# Design review: a minibinder for a Flavobacteriaceae mobilization protein

The target was a mobilization protein from Flavobacteriaceae, possibly a single domain of it.

Target sequence: MNRKNNPKNKNITVRVNERQYWEFNEIAHSHDLSVSEWANHLLSKHKNSYGKTENKEELIEGIDLTIKKMEFICQVLEKLKSEYKTFYDKTVDLAITNMKLTEKLIELKKFKRKLQN

Starting binder: MKKEIKLLKELYKDLTEVREFLAELYEDSGDEEVKELLPILGDAFEDVKKVVKRISKMLKEEEE

In silico complex, binder last:
Amino acid sequence: MNRKNNPKNKNITVRVNERQYWEFNEIAHSHDLSVSEWANHLLSKHKNSYGKTENKEELIEGIDLTIKKMEFICQVLEKLKSEYKTFYDKTVDLAITNMKLTEKLIELKKFKRKLQN
Amino acid sequence: MKKEIKLLKELYKDLTEVREFLAELYEDSGDEEVKELLPILGDAFEDVKKVVKRISKMLKEEEE
């Protein structure tokens, strides 16, 4: 459909309670928009996002499981470094790998926090 | 999320290095406790793969 021939001439009605009414008006006004303008922009921008909250929660759970296993692996590598210090070349490689894992663990924790906010 | 996929693929590579190290340590030491860590590491590989798959799916949904 041509953009020039696509006027706003249809309504969608949504019933809200009193708390929602005040909250939505406050949000819209903080952006210098009417509630209708704000709602239209929000719905248009996120029209394909329905159900994605559940996917996000599954992703957070998966990241959390990965973090926990990485923490265990890092702990084990520290223990092995202590136990096998007579294999110095191997313990240096182990320390380098453990540092790489630790750096990535920090980044995964940042990603998890970002998803939760 | 492309940055996070790259991070997870690099993590997978690092876990491969851990696996290679543990295999060498078991070969050198004969420590059965080291050998027993290999299945746990396998579980970590699977967790990383699942997270990458979920992120990839979410990126596809955003393109639609």
């Amino acid at each position: 459909m041509n953009r020039k021939n696509n006027p706003k001439n249809k309504n969608i009605t949504v019933r809200v309670n009193e708390r929602q009414y005040w909250e939505f008006n406050e949000i819209a006004h903080s952006h210098d928009l009417s509630v209708s303008e704000w709602a239209n922009h929000l719905l248009s921008k996120h029209k394909n996002s329905y159900g994605k909250t559940e996917n996000k929660e599954e992703l957070i759970e998966g990241i959390d499981l990965t973090i926990k296993k990485m923490e265990f692996i890092c702990q084990v590598l520290e223990k092995l470094k202590s136990e096998y210090k007579t294999f110095y070349d191997k313990t240096v490689d182990l320390a380098i790998t453990n540092m790489k894992l630790t750096e990535k663990l920090i980044e995964l924790k940042k990603f998890k926090r970002k998803l939760q906010n | 999320m492309k940055k996070e996929i790259k991070l997870l693929k690099e993590l997978y590579k690092d876990l491969t290095e851990v696996r290679e190290f543990l295999a060498e340590l078991y070969e050198d030491s004969g420590d059965e406790e080291v050998k027993e860590l290999l299945p746990i590491l396998g579980d970590a590989f699977e967790d990383v793969k699942k997270v990458v798959k979920r992120i990839s799916k979410m990126l596809k949904e955003e393109e639609e």

Every structure and binding effect described here was predicted by computation rather than measured.

## 1. I55N

In the starting design, the first incumbent, Ile55 on the binder's second helix rested against target Leu59 and Phe111. Replacing it with asparagine was expected to reduce affinity sharply. No reliable binding arrangement emerged, perhaps because a polar amide suited those hydrophobic neighbours poorly.

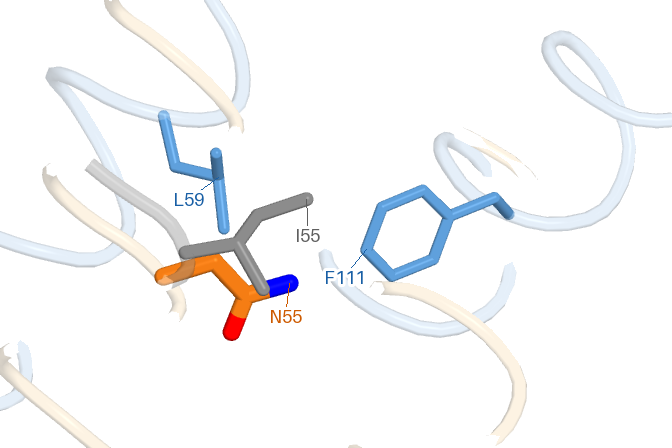
I55N beside target Leu59 and Phe111, with the old side chain gray, the new one orange and target residues blue. Each close-up shows one of several predicted models, with close polar atoms joined by dashes; some don't hold up in repeat predictions, and the text doesn't count them.

## 2. F21D and M58I

Binder Phe21, on the first helix, lay against target Lys90 and Leu94, while binder Met58, on the second, touched target Leu59. The double mutant ranked far below the incumbent. Its placement on the target was uncertain, and neither mutation could be blamed individually.

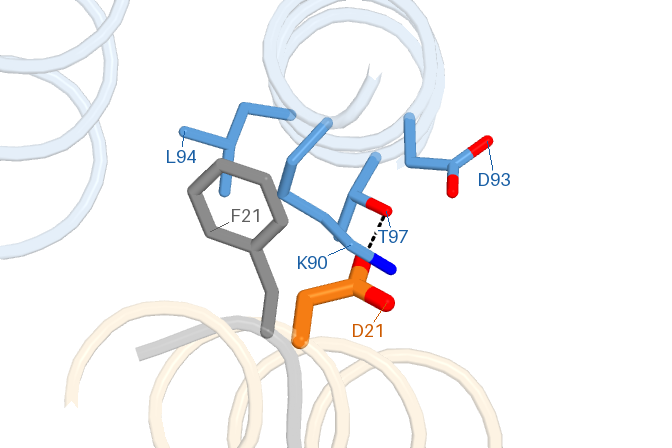
F21D with target Lys90, Asp93, Leu94 and Thr97.

## 3. F21D

This mutant changed only binder Phe21, the ring contacting target Lys90 and Leu94. It ranked lower. The new aspartate hydrogen-bonded to target Thr97 but sat near target Asp93. Lost hydrophobic packing and repulsion between the acids probably outweighed that bond.

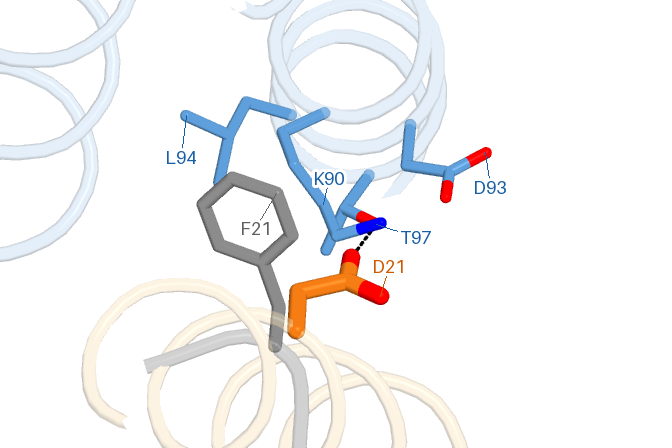
F21D alongside target Lys90, Asp93, Leu94 and Thr97.

## 4. E4D and E24D

Two glutamates on the binder's first helix were shortened: Glu4, which leaned on target Phe111, and Glu24, which formed a salt bridge with target Lys90. A large drop in affinity was expected, and the complex could not be modelled confidently. Aspartate's shorter reach and weaker preference for helices may have mattered at either position.

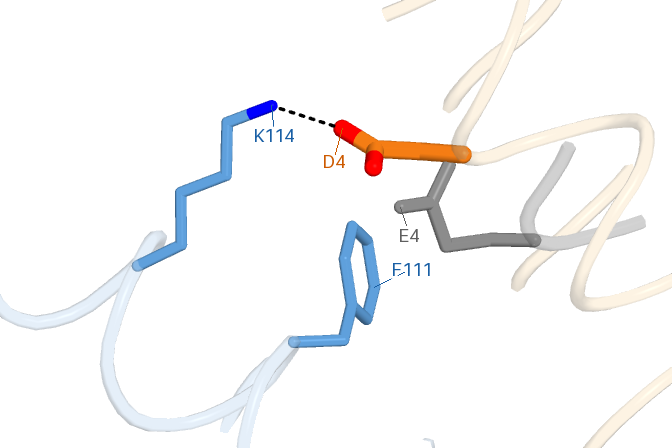
E4D near target Phe111 and Lys114.

## 5. M58I

Binder Met58, in contact with target Leu59, became isoleucine on its own. The ranking was essentially unchanged, so the starting design remained the incumbent. Isoleucine still met target Leu59 and also reached target Asn55, suggesting that either hydrophobic side chain served here.

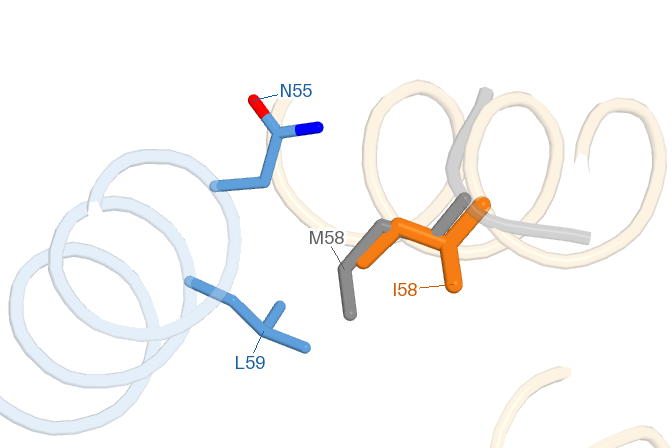
M58I with target Asn55 and Leu59.

## 6. L11I and V51L

Binder Leu11, on the first helix, touched target Met70 and Lys104, and binder Val51, on the second, touched target Gly62 and Ile63. The pair of mutations was expected to enhance affinity, and this mutant became the incumbent.

Ile11 kept the same partners, while the longer Leu51 added target Thr66. Binder Asp14 and Leu15 gained contact with target Leu101, although binder Asp43 and Ala44 stopped packing against target Lys69. A snugger hydrophobic fit was a plausible cause, but neither mutation was tested alone.

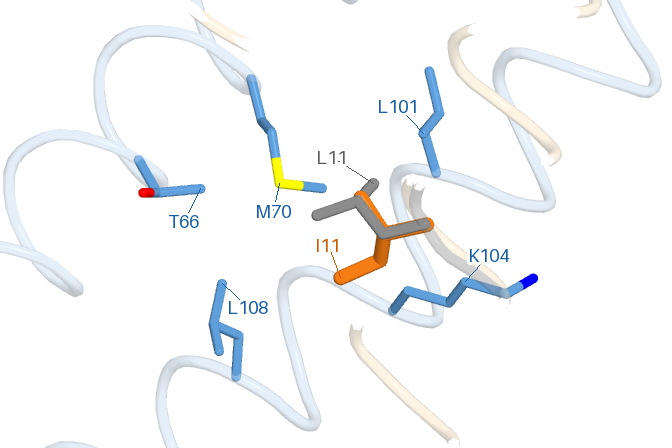
L11I among target Thr66, Met70, Leu101, Lys104 and Leu108.

## 7. L7D

Leu7, early in the binder's first helix, nestled against target Lys104, Glu107 and Leu108. With aspartate there, the design ranked much lower. Asp7 formed a salt bridge with target Lys104, but lost target Leu108 and brought its charge close to target Glu107. Binder Asp14 also lost its own bridge to that lysine. The new ion pair was apparently a poor substitute for hydrophobic packing.

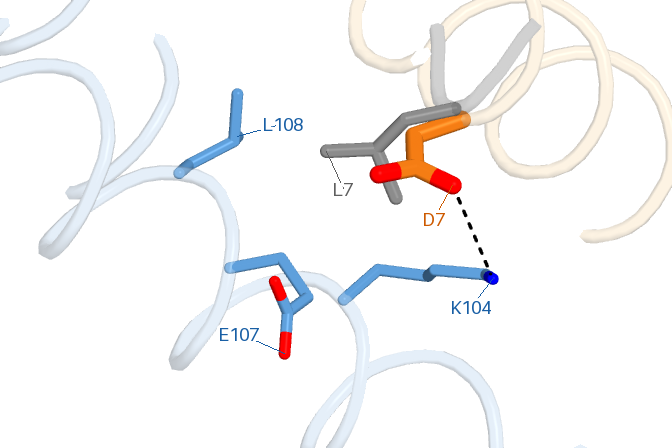
L7D with target Lys104, Glu107 and Leu108.

## 8. L37E

Binder Leu37, on the second helix, sat against target Val76. Glutamate in its place was expected to reduce affinity greatly. The binder shifted on the target, and Glu37 paired with target Lys79 while approaching the like-charged target Glu83. The carboxylate probably could not settle on the nonpolar surface that leucine had covered.

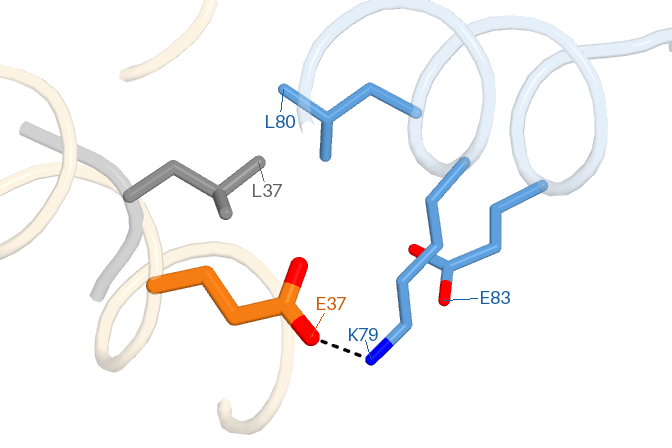
L37E with target Lys79, Leu80 and Glu83, the old binder superimposed on the new pose.

## 9. E24K and D47N

Binder Glu24 contacted target Lys90, and binder Asp47, on the second helix, formed a salt bridge with target Lys69. Reversing one charge and removing the other left the ranking about level, and the incumbent stayed.

Lys24 had no lasting partner, and Asn47 only grazed target Leu65, Thr66 and Lys69. Binder Asp43 took up a bridge to that lysine, which may have compensated. Neither original acid seemed essential.

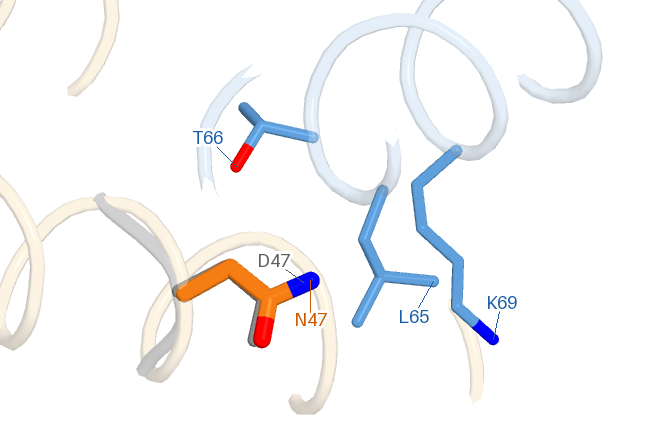
D47N near target Leu65, Thr66 and Lys69.

## 10. I55L

Leucine replaced binder Ile55, the neighbour of target Leu59 and Phe111. No appreciable change in affinity was expected, and the mutation was not kept. Both contacts survived, suggesting that hydrophobic character mattered more here than the position of the branch.

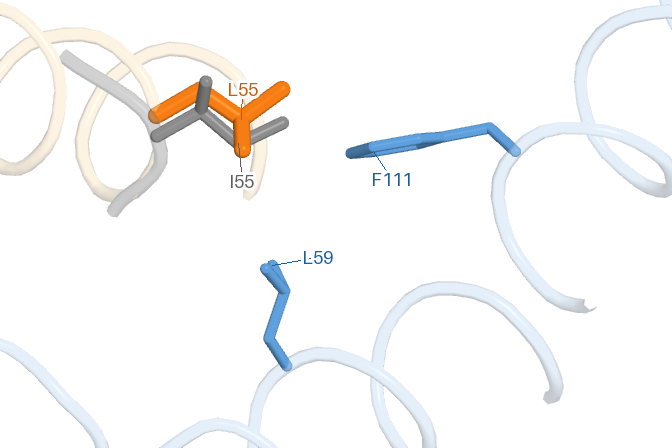
I55L against target Leu59 and Phe111.

## 11. F45M

Phe45, on the binder's second helix, made no consistent contact with the target. The methionine mutant ranked higher and became the incumbent, carrying L11I and V51L with it.

Met45 had no regular target partner either. Elsewhere, binder Ala44 regained target Lys69, while some packing was lost, including that of binder Leu25 against target Leu80. These contacts did not explain the gain, which might have come from adjusted packing within the binder.

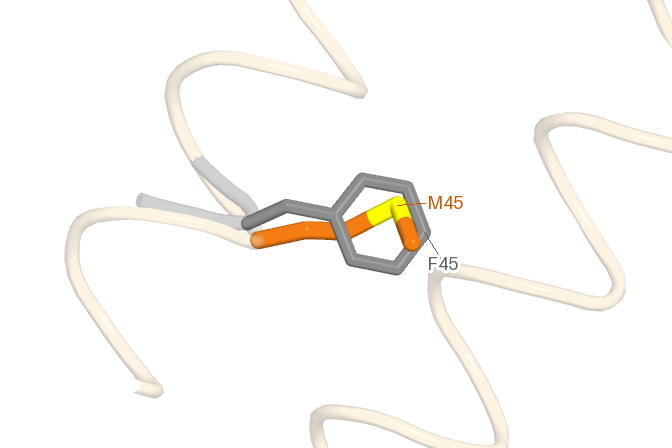
F45M, with no target residue near enough to be drawn.

## 12. M58I and E62M

Near the binder's C-terminus, Met58 touched target Leu59, whereas Glu62 had no stable partner on the target. Mutating both was expected to reduce affinity. Ile58 only brushed target Leu59, and Met62 found no lasting contact. M58I had been neutral in the starting design, which cast suspicion on E62M, but the different background left the cause unsettled.

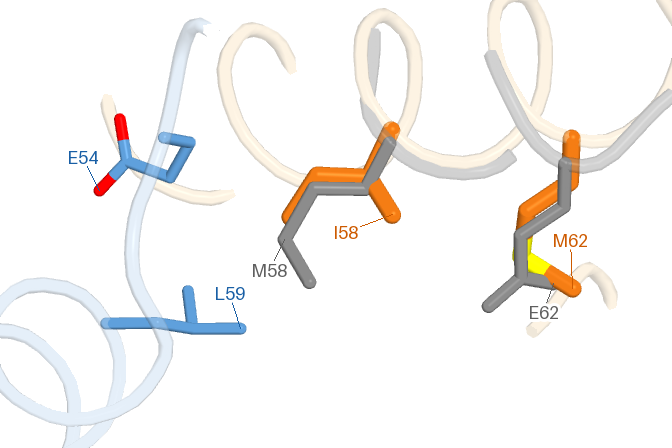
M58I and E62M with target Glu54 and Leu59.

## 13. I40V

Binder Ile40, which lay against target Phe72 from the second helix, was trimmed to valine. This mutant ranked alongside the incumbent and did not replace it. Val40 retained target Phe72 and also touched target Ile73, so a slightly smaller hydrophobic residue appeared sufficient.

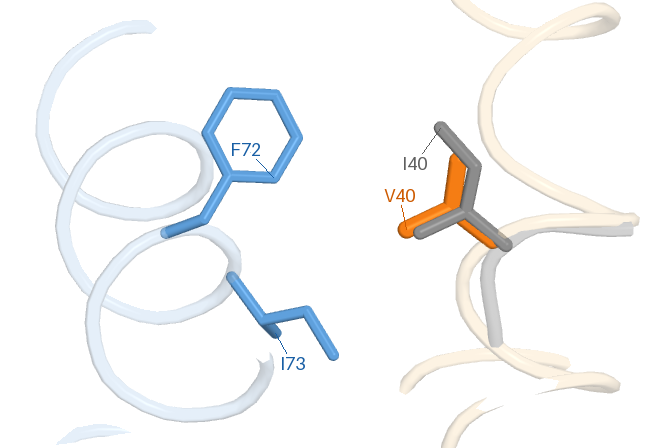
I40V beside target Phe72 and Ile73.

## 14. I55N

Asparagine was now tried in the current incumbent, where binder Ile55 still met target Leu59 and Phe111. The mutant ranked lower, though the drop was smaller than in the starting design. Asn55 of the binder kept both neighbours, but probably paid a price for shedding water against groups that offered its amide no hydrogen bonds.

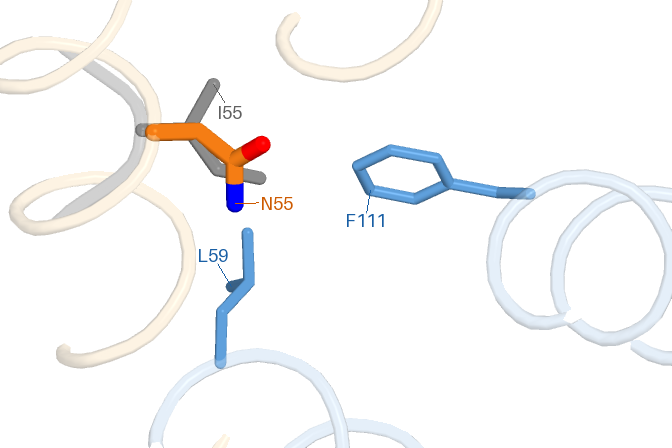
I55N next to target Leu59 and Phe111.

## 15. F21D and I55N

This mutant combined changes at binder Phe21, against target Lys90 and Leu94, and binder Ile55, against target Leu59 and Phe111. It fell far below the incumbent in rank. Binder Asp21 lost the ring's packing and lay near target Asp93, while binder Asn55 stayed beside its hydrophobic neighbours. Each mutation had ranked lower alone, so their costs likely accumulated.

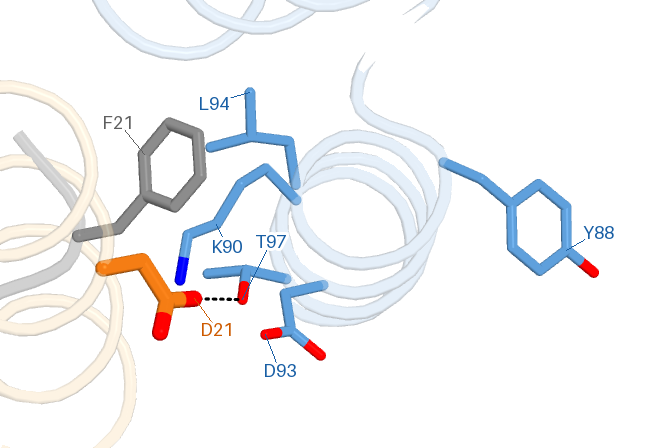
F21D with target Tyr88, Lys90, Asp93, Leu94 and Thr97.

## 16. L41V and D47N

On the binder's second helix, Leu41 touched target Ile73 and Asp47 paired with target Lys69. Expected affinity held roughly steady after both were mutated, and the incumbent was retained. Val41 still reached target Ile73, while Asn47 made only glancing contacts. The salt bridge again looked dispensable.

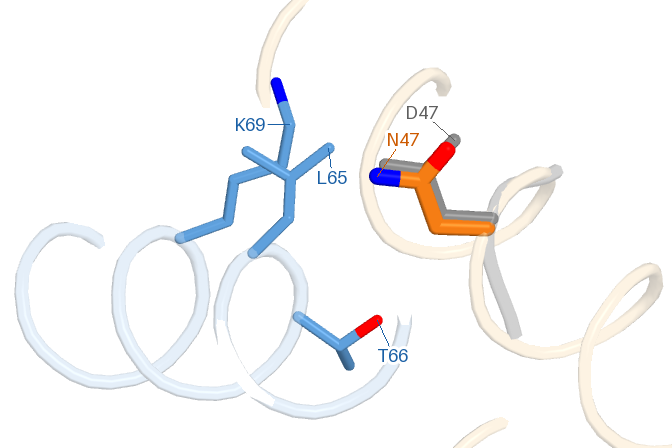
D47N alongside target Leu65, Thr66 and Lys69.

## 17. D14W and F21D

Binder Asp14 lay against target Thr97, Lys100 and Leu101 and formed a salt bridge with target Lys104. It was mutated together with binder Phe21, the partner of target Lys90 and Leu94. The combination was expected to reduce affinity.

Trp14 packed against target Thr97, Lys100 and Lys104 without the bridge, and Asp21 again sat near target Asp93. F21D might have accounted for the decline by itself, leaving the tryptophan's effect unknown.

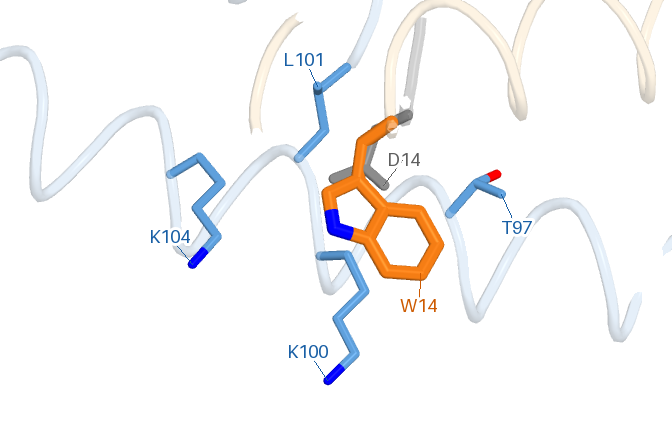
D14W among target Thr97, Lys100, Leu101 and Lys104.

## 18. I11Y and L15M

On the binder's first helix, Ile11 contacted target Met70 and Lys104, and Leu15 contacted target Leu101. Their double mutant ranked far lower.

Tyr11 lost target Met70 but reached target Leu101, Lys104, Leu105 and Leu108, hydrogen-bonding to the backbone of Lys104 and Leu105. Met15 switched to target Met70. The bulky ring may have crowded the site despite its added contacts, though the mutations were not separated.

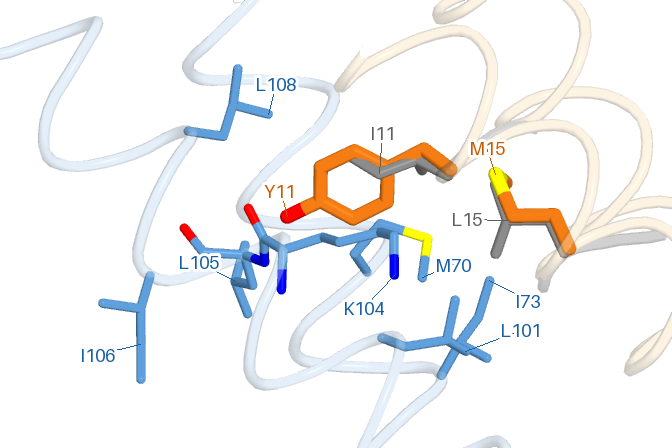
I11Y and L15M with target Met70, Ile73, Leu101, Lys104, Leu105, Ile106 and Leu108.

## The final design and what the target favored

The best design was mutant 11, carrying L11I, F45M and V51L. It ranked far above the starting design, with a confidently predicted interface.

Final binder: MKKEIKLLKEIYKDLTEVREFLAELYEDSGDEEVKELLPILGDAMEDVKKLVKRISKMLKEEEE

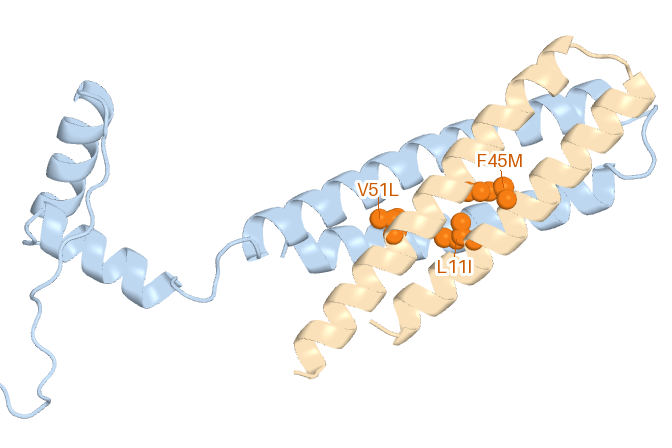
The final complex, with the target pale blue, the binder pale orange and side chains differing from the start as orange spheres.

The predictions favored hydrophobic side chains along both binder helices. The clearest cases were binder Leu7 against target Leu108, binder Phe21 against target Lys90 and Leu94, binder Leu37 against target Val76, and isoleucine or leucine at binder position 55 against target Leu59 and Phe111.

Binder Ile11, at target Met70, and binder Leu51, at target Gly62, Ile63 and Thr66, were favored as a pair. Methionine was preferred to phenylalanine at binder position 45, away from the contact surface. Valine was tolerated at binder positions 40 and 41, and the salt bridges from binder Glu24 and Asp47 appeared optional.

The predictions argued against acids at binder positions 7, 21 and 37, each of which landed near a target acid, and against asparagine at position 55. They also disfavored the pairs E4D with E24D, M58I with E62M, and I11Y with L15M. Overall, they favored keeping the target's nonpolar patches covered over exchanging that packing for a salt bridge or hydrogen bond.